A tryptophan in a loop just beyond a helix was the most distinctive residue of the site addressed here, on a bacterial CsbD family protein. The binder was a nanobody. All structures and binding outcomes below came from computation, and none was measured.

Target sequence: MGTTPNRLETHWPLLRSRILQEWKRLSADDLDRTGMQFDQLVHLIRTRYGGRVEIIQEAAIRDALNRILQEIET

Starting nanobody: QVQLQESGGGLVQPGGSLRLSCAASGTTSSFNFMGWYRQAPGKERELVASIAYGGNTVYAESVEGRFTISRDNVKNTLYLQMNSLKPEDTAMYYCRDIFHDSWGQGTQVTVSS

Predicted starting complex, target first:
């Protein structure tokens, strides 16, 4: 699949800080290991928040990330 | 900080309906993934339904087809429409901002047997 320019790389310093505020179960090391790749970040969040009690859909994670990016870009 | 306030609980006969509301305050990014949970006396708290900002929903099997979760993104308000209520639905119902791990104080729902 072709990709558009990576928005995570463009905004990483501010995005990284916002992600740590939004998802308290993530560490800074976890985020740095994603390599600023969108699918890796989605997988990380799903893994840390997944489980029977906390049924997580990837769409909810993508929605949250896109809203944060939109706030940063505006 | 995120504040969540539930309302709409009460006493209802089996087969009746109730609509719960949860008023949320905070930034819009703080309400990306919301849910209703419930806890009956002596039992663990359980997920009833969840909804993403974009509208995708998940329901517990025990309530599917009877309960409907919805949200108003302008008012930052979460709703739970509860139809065909059963005594087994009796519990304290909690609103939650799942990604922030924030909880409301709860509203009691009692369905008489």
């Amino acid at each position: 699949m072709g990709t558009t320019p990576n928005r995570l790389e463009t905004h990483w310093p501010l995005l990284r800080s916002r992600i740590l505020q939004e998802w308290k179960r993530l560490s800074a090391d976890d985020l740095d290991r994603t390599g600023m790749q969108f699918d890796q970040l989605v997988h990380l969040i799903r893994t840390r928040y997944g489980g029977r009690v906390e049924i997580i859909q990837e769409a909810a994670i993508r929605d949250a990330l896109n809203r944060i990016l939109q706030e940063i870009e505006t | 900080q995120v504040q969540l306030q539930e309302s709409g609980g009460g006493l209802v006969q089996p087969g009746g309906s109730l609509r719960l509301s949860c008023a949320a305050s905070g930034t819009t990014s703080s309400f990306n993934f919301m849910g209703w949970y419930r806890q009956a006396p002596g039992k663990e708290r359980e997920l009833v339904a969840s909804i993403a900002y974009g509208g995708n929903t998940v329901y517990a099997e025990s309530v599917e087809g009877r309960f409907t979760i919805s949200r108003d993104n302008v008012k930052n308000t979460l709703y739970l429409q509860m139809n065909s209520l059963k005594p087994e639905d009796t519990a304290m119902y909690y609103c939650r901002d799942i990604f922030h791990d924030s909880w409301g104080q709860g509203t009691q729902v009692t369905v008489s047997s």

Numbering runs sequentially along each chain and follows no antibody scheme. The tryptophan, Trp23, shared the site with the target's nonpolar Ile56, Ala60, Ile61 and Ala64, its aromatic Tyr49 and its charged Glu22, Arg25, Asp63 and Arg67. Each candidate carried mutations in the binder and was compared with the parent, the best design up to that point.

## Candidate 1: F31Y and Y53P

Phe31 in CDR1 only grazed the target's Arg67, while Tyr53 in CDR2 lay against it. F31Y with Y53P was a probable impairment of predicted binding. The candidate could not be placed reliably on the target. Proline may have distorted CDR2 as well as removing a ring from Arg67, but the two effects could not be separated from that of F31Y.

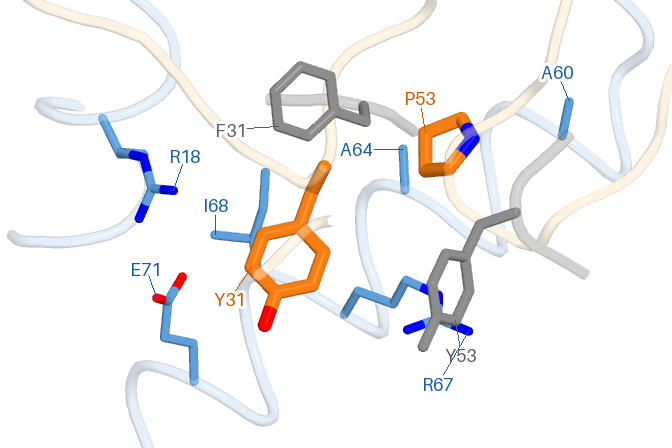
Y53P and F31Y near the target's Ala64, Arg67 and Ile68, with old side chains in gray, new ones in orange and target residues in blue. These views use one predicted model apiece and draw its polar contacts as dashes; the discussion ignores those that don't recur across predictions.

## Candidate 2: D101Q

Asp101 in CDR3 formed a salt bridge with the target's Arg25. In the D101Q variant, predicted recognition of the target was far poorer. No dependable binding arrangement emerged. Glutamine can form hydrogen bonds but has no charge, so the salt bridge was probably an important anchor.

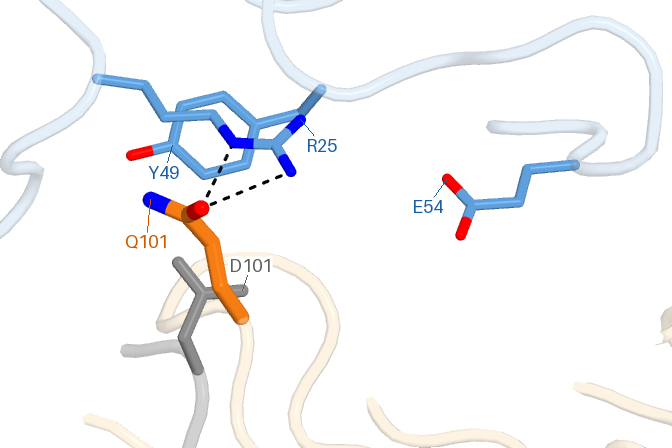
D101Q with the target's Arg25, Tyr49 and Glu54.

## Candidate 3: N32D and T57I

Asn32 in CDR1 touched the target's Ala64 and hydrogen-bonded to Arg67, and Thr57 in CDR2 brushed the target's Gln57. The N32D/T57I variant was computed to be roughly affinity-neutral, and the parent stayed. Asp32 made a salt bridge with Arg67 but also sat near the negative Glu22, so attraction and repulsion may have cancelled. Ile57 found no lasting contact.

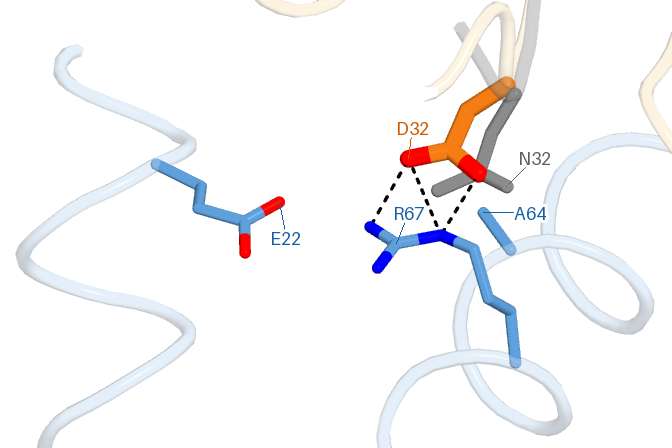
N32D among the target's Glu22, Ala64 and Arg67.

## Candidate 4: T28Y and N32M

Thr28 in CDR1 had no consistent partner, while Asn32 met the target's Ala64 and Arg67. Once T28Y and N32M were introduced, the modelled interaction persisted about unaltered, and neither was kept. Tyr28 reached the target's Arg18 and Gln21. Met32 rested against Ala64 and Arg67 without the hydrogen bond, and the binder's Val58 left the target's Ile55. Gains and losses may have balanced.

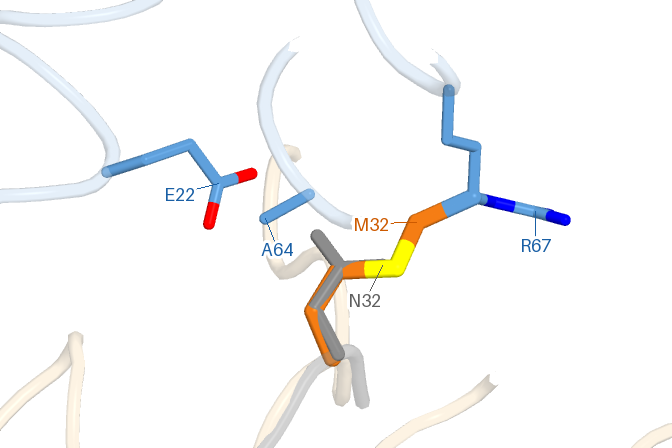
N32M beside the target's Glu22, Ala64 and Arg67.

## Candidate 5: T28D and F99I

Thr28 made no regular contact, whereas Phe99 in CDR3 sat in a pocket formed by the target's Trp23, Tyr49, Ala60, Ile61 and Ala64. With T28D and F99I engineered in, the binder was predicted to be a much looser partner. Its position on the target was uncertain. A smaller, branched isoleucine plausibly underfilled the pocket, although the added charge at position 28 could have contributed.

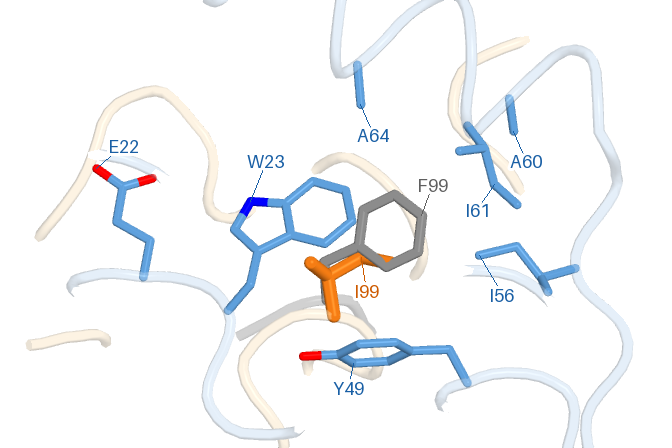
F99I with the target's Trp23, Tyr49, Ala60 and Ile61.

## Candidate 6: T28E and F99R

The same two residues were replaced, the unengaged Thr28 and the pocket-filling Phe99. T28E with F99R amounted to a probable severe impairment in the prediction. No trustworthy complex was obtained. Burying arginine's charge among largely nonpolar side chains would be costly, which is a likely explanation, though F99R was not tested alone.

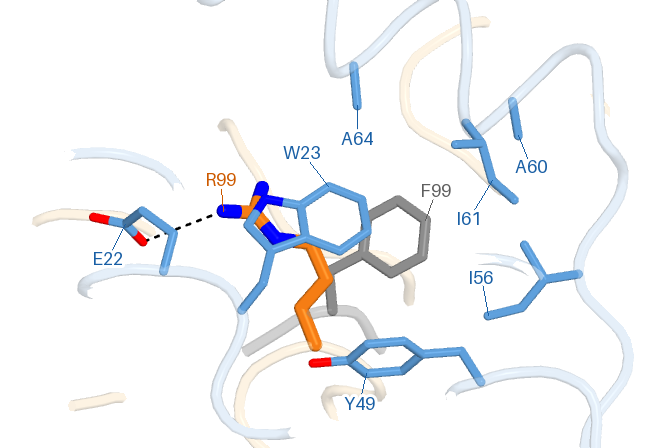
F99R with the target's Glu22, Trp23, Tyr49 and Ile61.

## Candidate 7: T28D and H100D

His100 in CDR3 leaned on the target's Glu22, and Thr28 had no settled contact. In the T28D/H100D variant, computed recognition of the target was much poorer. The binding geometry was unresolved. An aspartate at position 100 may have been repelled by Glu22, but either mutation could have shared in the loss.

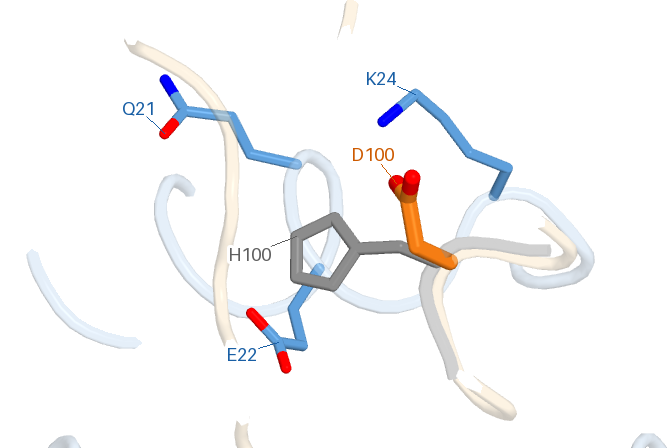
H100D near the target's Gln21, Glu22 and Lys24.

## Candidate 8: F33L and V58G

Phe33 in CDR1 covered the target's Ile56 and Ala60, and Val58 in CDR2 met Ile55 and Gln57. F33L with V58G was predicted to be about affinity-neutral and was not carried forward. Leu33 kept the contact with Ile56, while Gly58 only skimmed Ile55. The tolerance of both reductions suggested that these contacts were secondary.

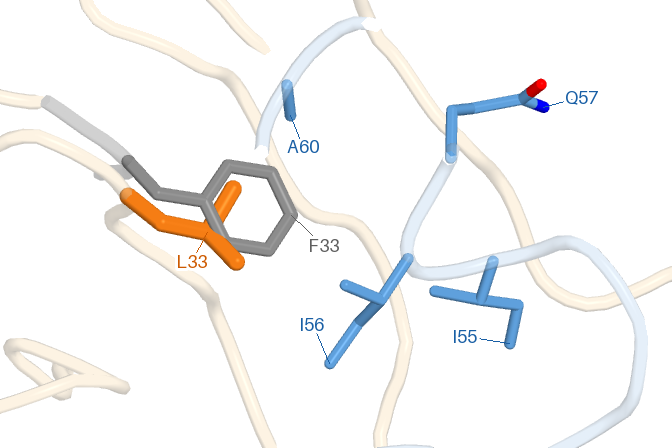
F33L with the target's Ile55, Ile56, Gln57 and Ala60.

## Candidate 9: H100D

Here His100, which lay against the target's Glu22, was changed by itself. Once H100D was introduced, the predicted interaction weakened. Again the binder had no reliable placement. This mutation was therefore harmful alone, probably through repulsion by Glu22. The steeper drop in candidate 7 hinted that T28D had added to the cost.

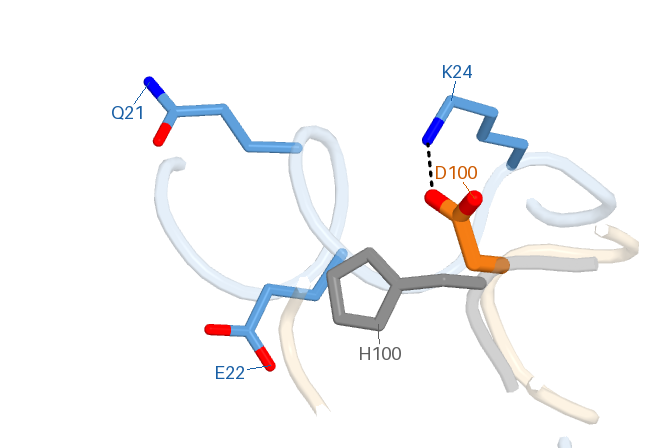
H100D alone, beside the target's Gln21, Glu22 and Lys24.

## Candidate 10: H100Q

His100, the neighbor of the target's Glu22, was next replaced with a neutral amide. H100Q made the binder a tighter predicted partner, and this candidate became the parent. Gln100 hydrogen-bonded to the backbone of the target's Gln21 and Glu22. Its flexible side chain can donate hydrogen bonds to carbonyls exposed at a helix end, which aspartate cannot, and this probably explained the difference.

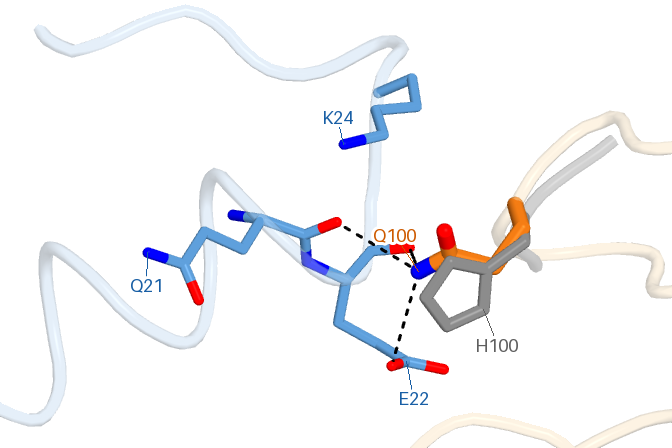
H100Q with the target's Gln21, Glu22 and Lys24.

## Candidate 11: G54R

Gly54 in CDR2 used its backbone to hydrogen-bond to the target's Asp63. G54R was a probable wash for modelled binding, so the parent was retained. Arg54 lay against Asp63 but formed no salt bridge, and the backbone bond disappeared. One modest contact seemed to have been traded for another.

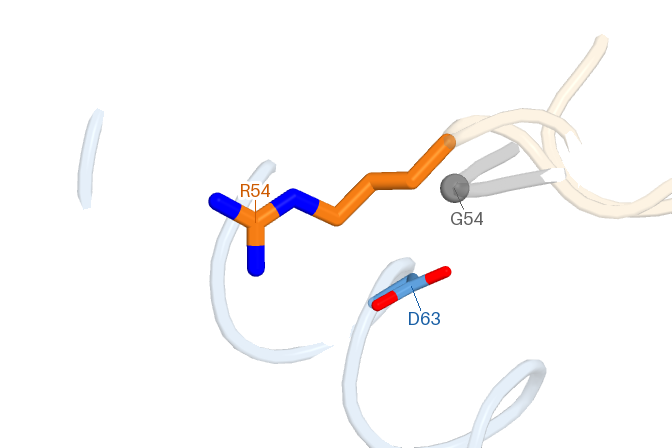
G54R next to the target's Asp63.

## Candidate 12: S30V

In the current parent, the backbone of Ser30 in CDR1 hydrogen-bonded to the target's Arg67. In the S30V variant, predicted recognition was poorer. Val30 touched Arg67 without that bond, and a new contact between the binder's Tyr37 and the target's Val53 did not make up the loss. The branched side chain may have shifted the loop out of its bonding geometry.

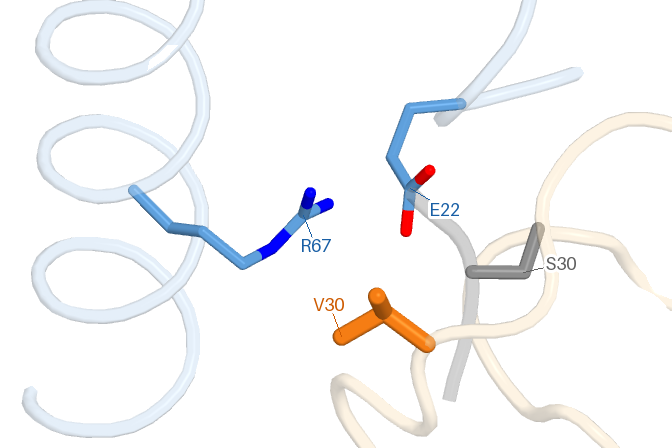
S30V with the target's Glu22 and Arg67.

## Candidate 13: F99Y

Phe99 now contacted the target's Glu22 as well as the pocket around Trp23, and its backbone bonded to Tyr49. F99Y was computed to be strongly affinity-reducing. Tyr99 stayed with Trp23 and Tyr49 and gained a backbone bond to Lys24, but lost Glu22, Ala60, Ile61 and Ala64. The binder's Ser30 and Gly54 also lost their hydrogen bonds. The hydroxyl was probably unwelcome in the nonpolar part of the pocket and displaced the binder.

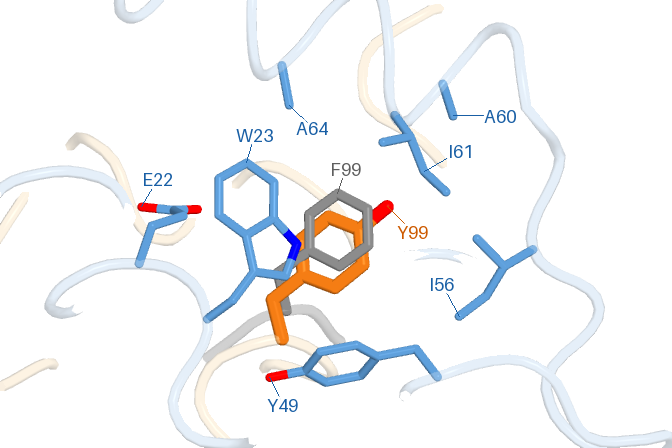
F99Y with the target's Trp23, Tyr49, Ala60, Ile61 and Ala64.

## Candidate 14: S30V and F31A

Ser30 bonded to the target's Arg67 through its backbone, and Phe31 made glancing contact with the same residue. Once S30V and F31A were introduced, the modelled interaction weakened sharply. The candidate could not be positioned with any certainty. The drop exceeded that of S30V alone, perhaps because changing adjacent residues unsettled CDR1, but it did not show how F31A would behave without the valine.

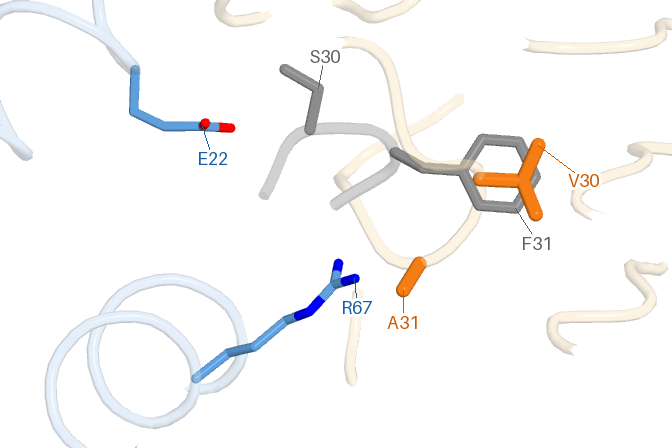
S30V and F31A near the target's Glu22 and Arg67, with the variant laid onto the earlier design's pose.

## Candidate 15: G54F and F99W

Gly54 had its backbone bond to the target's Asp63, and Phe99 occupied the Trp23 pocket. With G54F and F99W, the target was expected to find the binder a tighter partner, and both entered the parent. Trp99 kept the phenylalanine's contacts and also reached the target's Ile45 and Ile56. Phe54 preserved the backbone bond and lay against Asp63 and Arg67. A fuller pocket without a hydroxyl and extra surface contact from CDR2 were both plausible causes, and neither mutation was isolated.

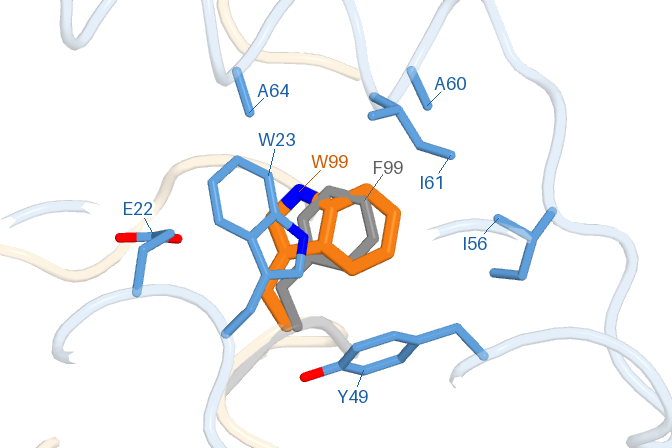
F99W with the target's Trp23, Tyr49, Ile56 and Ile61.

## Candidate 16: S30V and F33L

Ser30 still bonded to the target's Arg67, and Phe33 rested on Ala60. S30V with F33L was a probable impairment of computed binding. Leu33 held on to Ala60, but Val30 only brushed Glu22, Arg67 and Glu71, and the binder's Trp99 lost Glu22 and Ala64. Given candidate 12, the valine was the likelier cause.

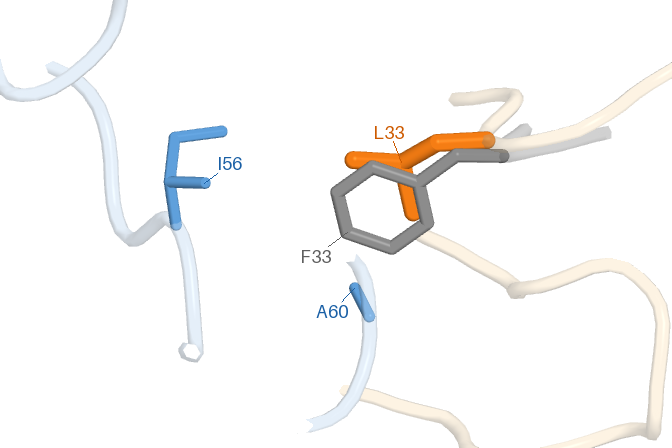
F33L, from the S30V/F33L variant, beside the target's Ile56 and Ala60.

## Candidate 17: F33L and V58D

Phe33 touched the target's Ala60, and Val58 touched Gln57. In the F33L/V58D variant, modelled recognition was poorer. Both replacements kept those partners, so the contacts did not explain the decline. One possibility was the cost of partly shielding the aspartate from water without a countercharge.

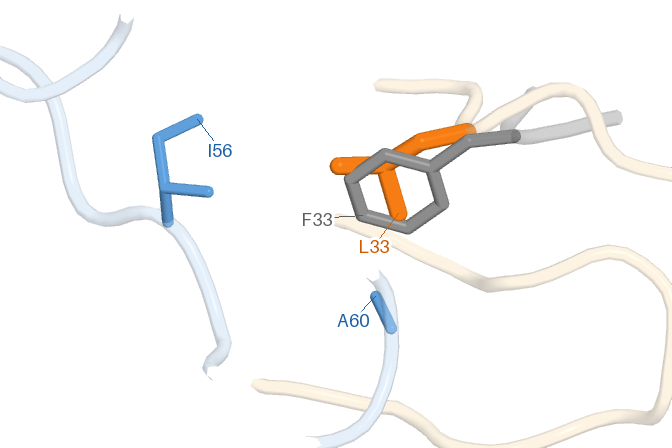
F33L, from the F33L/V58D variant, beside the target's Ile56 and Ala60.

## Candidate 18: F31A and F33L

Phe31 had only a marginal contact with the target's Arg67, and Phe33 lay on Ala60. F31A with F33L was predicted to be affinity-enhancing, and both were kept. Ala31 nestled against the target's Glu22, Ala64 and Ile68, while Leu33 remained on Ala60. The binder's Ser29 gained a hydrogen bond to Glu22 and the Ser30 side chain one to Arg67, as Asn32 gave up its side-chain bonds to both. Smaller residues may have let CDR1 settle closer, although the credit belonged to the pair.

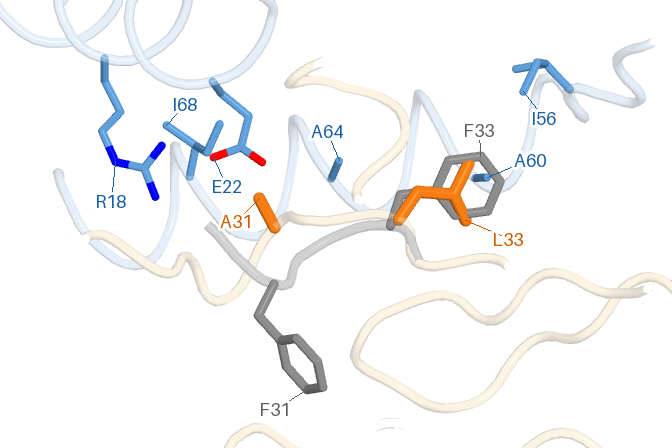
F31A and F33L with the target's Glu22, Ala60, Ala64 and Ile68, the old binder laid onto the new pose.

## The resulting design

Candidate 18 was the best overall, carrying F31A, F33L, G54F, F99W and H100Q. Its predicted binding was far better than that of the starting nanobody, and its modelled interface was moderately confident.

Final sequence: QVQLQESGGGLVQPGGSLRLSCAASGTTSSANLMGWYRQAPGKERELVASIAYFGNTVYAESVEGRFTISRDNVKNTLYLQMNSLKPEDTAMYYCRDIWQDSWGQGTQVTVSS

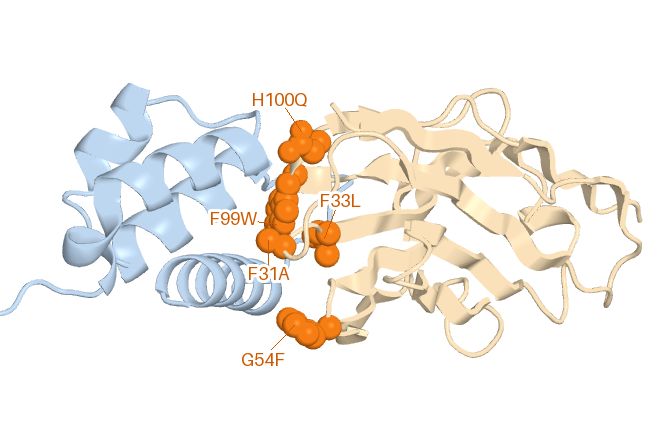
The whole final complex, with the target in pale blue, the binder in pale orange and side chains that differ from the start as orange spheres.

## What the predictions favored

The predictions favored an interface anchored by CDR3. Binder position 99 needed a large aromatic without a hydroxyl, phenylalanine or tryptophan, against the target's Trp23, Tyr49 and Ile61. Position 100 did best with a neutral hydrogen-bond donor for the target's Gln21 and Glu22 backbone, and position 101 with a negative charge for Arg25. The binder's Arg96 also paired with the target's Glu54, though it was never varied.

In CDR1, the preferred arrangement had serines at 29 and 30 bonding to the target's Glu22, Arg67 and Glu71, with alanine at 31 and leucine at 33 as a pair. In CDR2, phenylalanine at 54 lay on Arg67 and valine at 58 on Ile55 and Gln57.

The clearest things to avoid were tyrosine at 99, aspartate at 100, loss of the charge at 101 and valine at 30. Isoleucine or arginine at 99, acids at 28 or 58, tyrosine at 31 and proline at 53 were also disfavored, though only as parts of double mutations.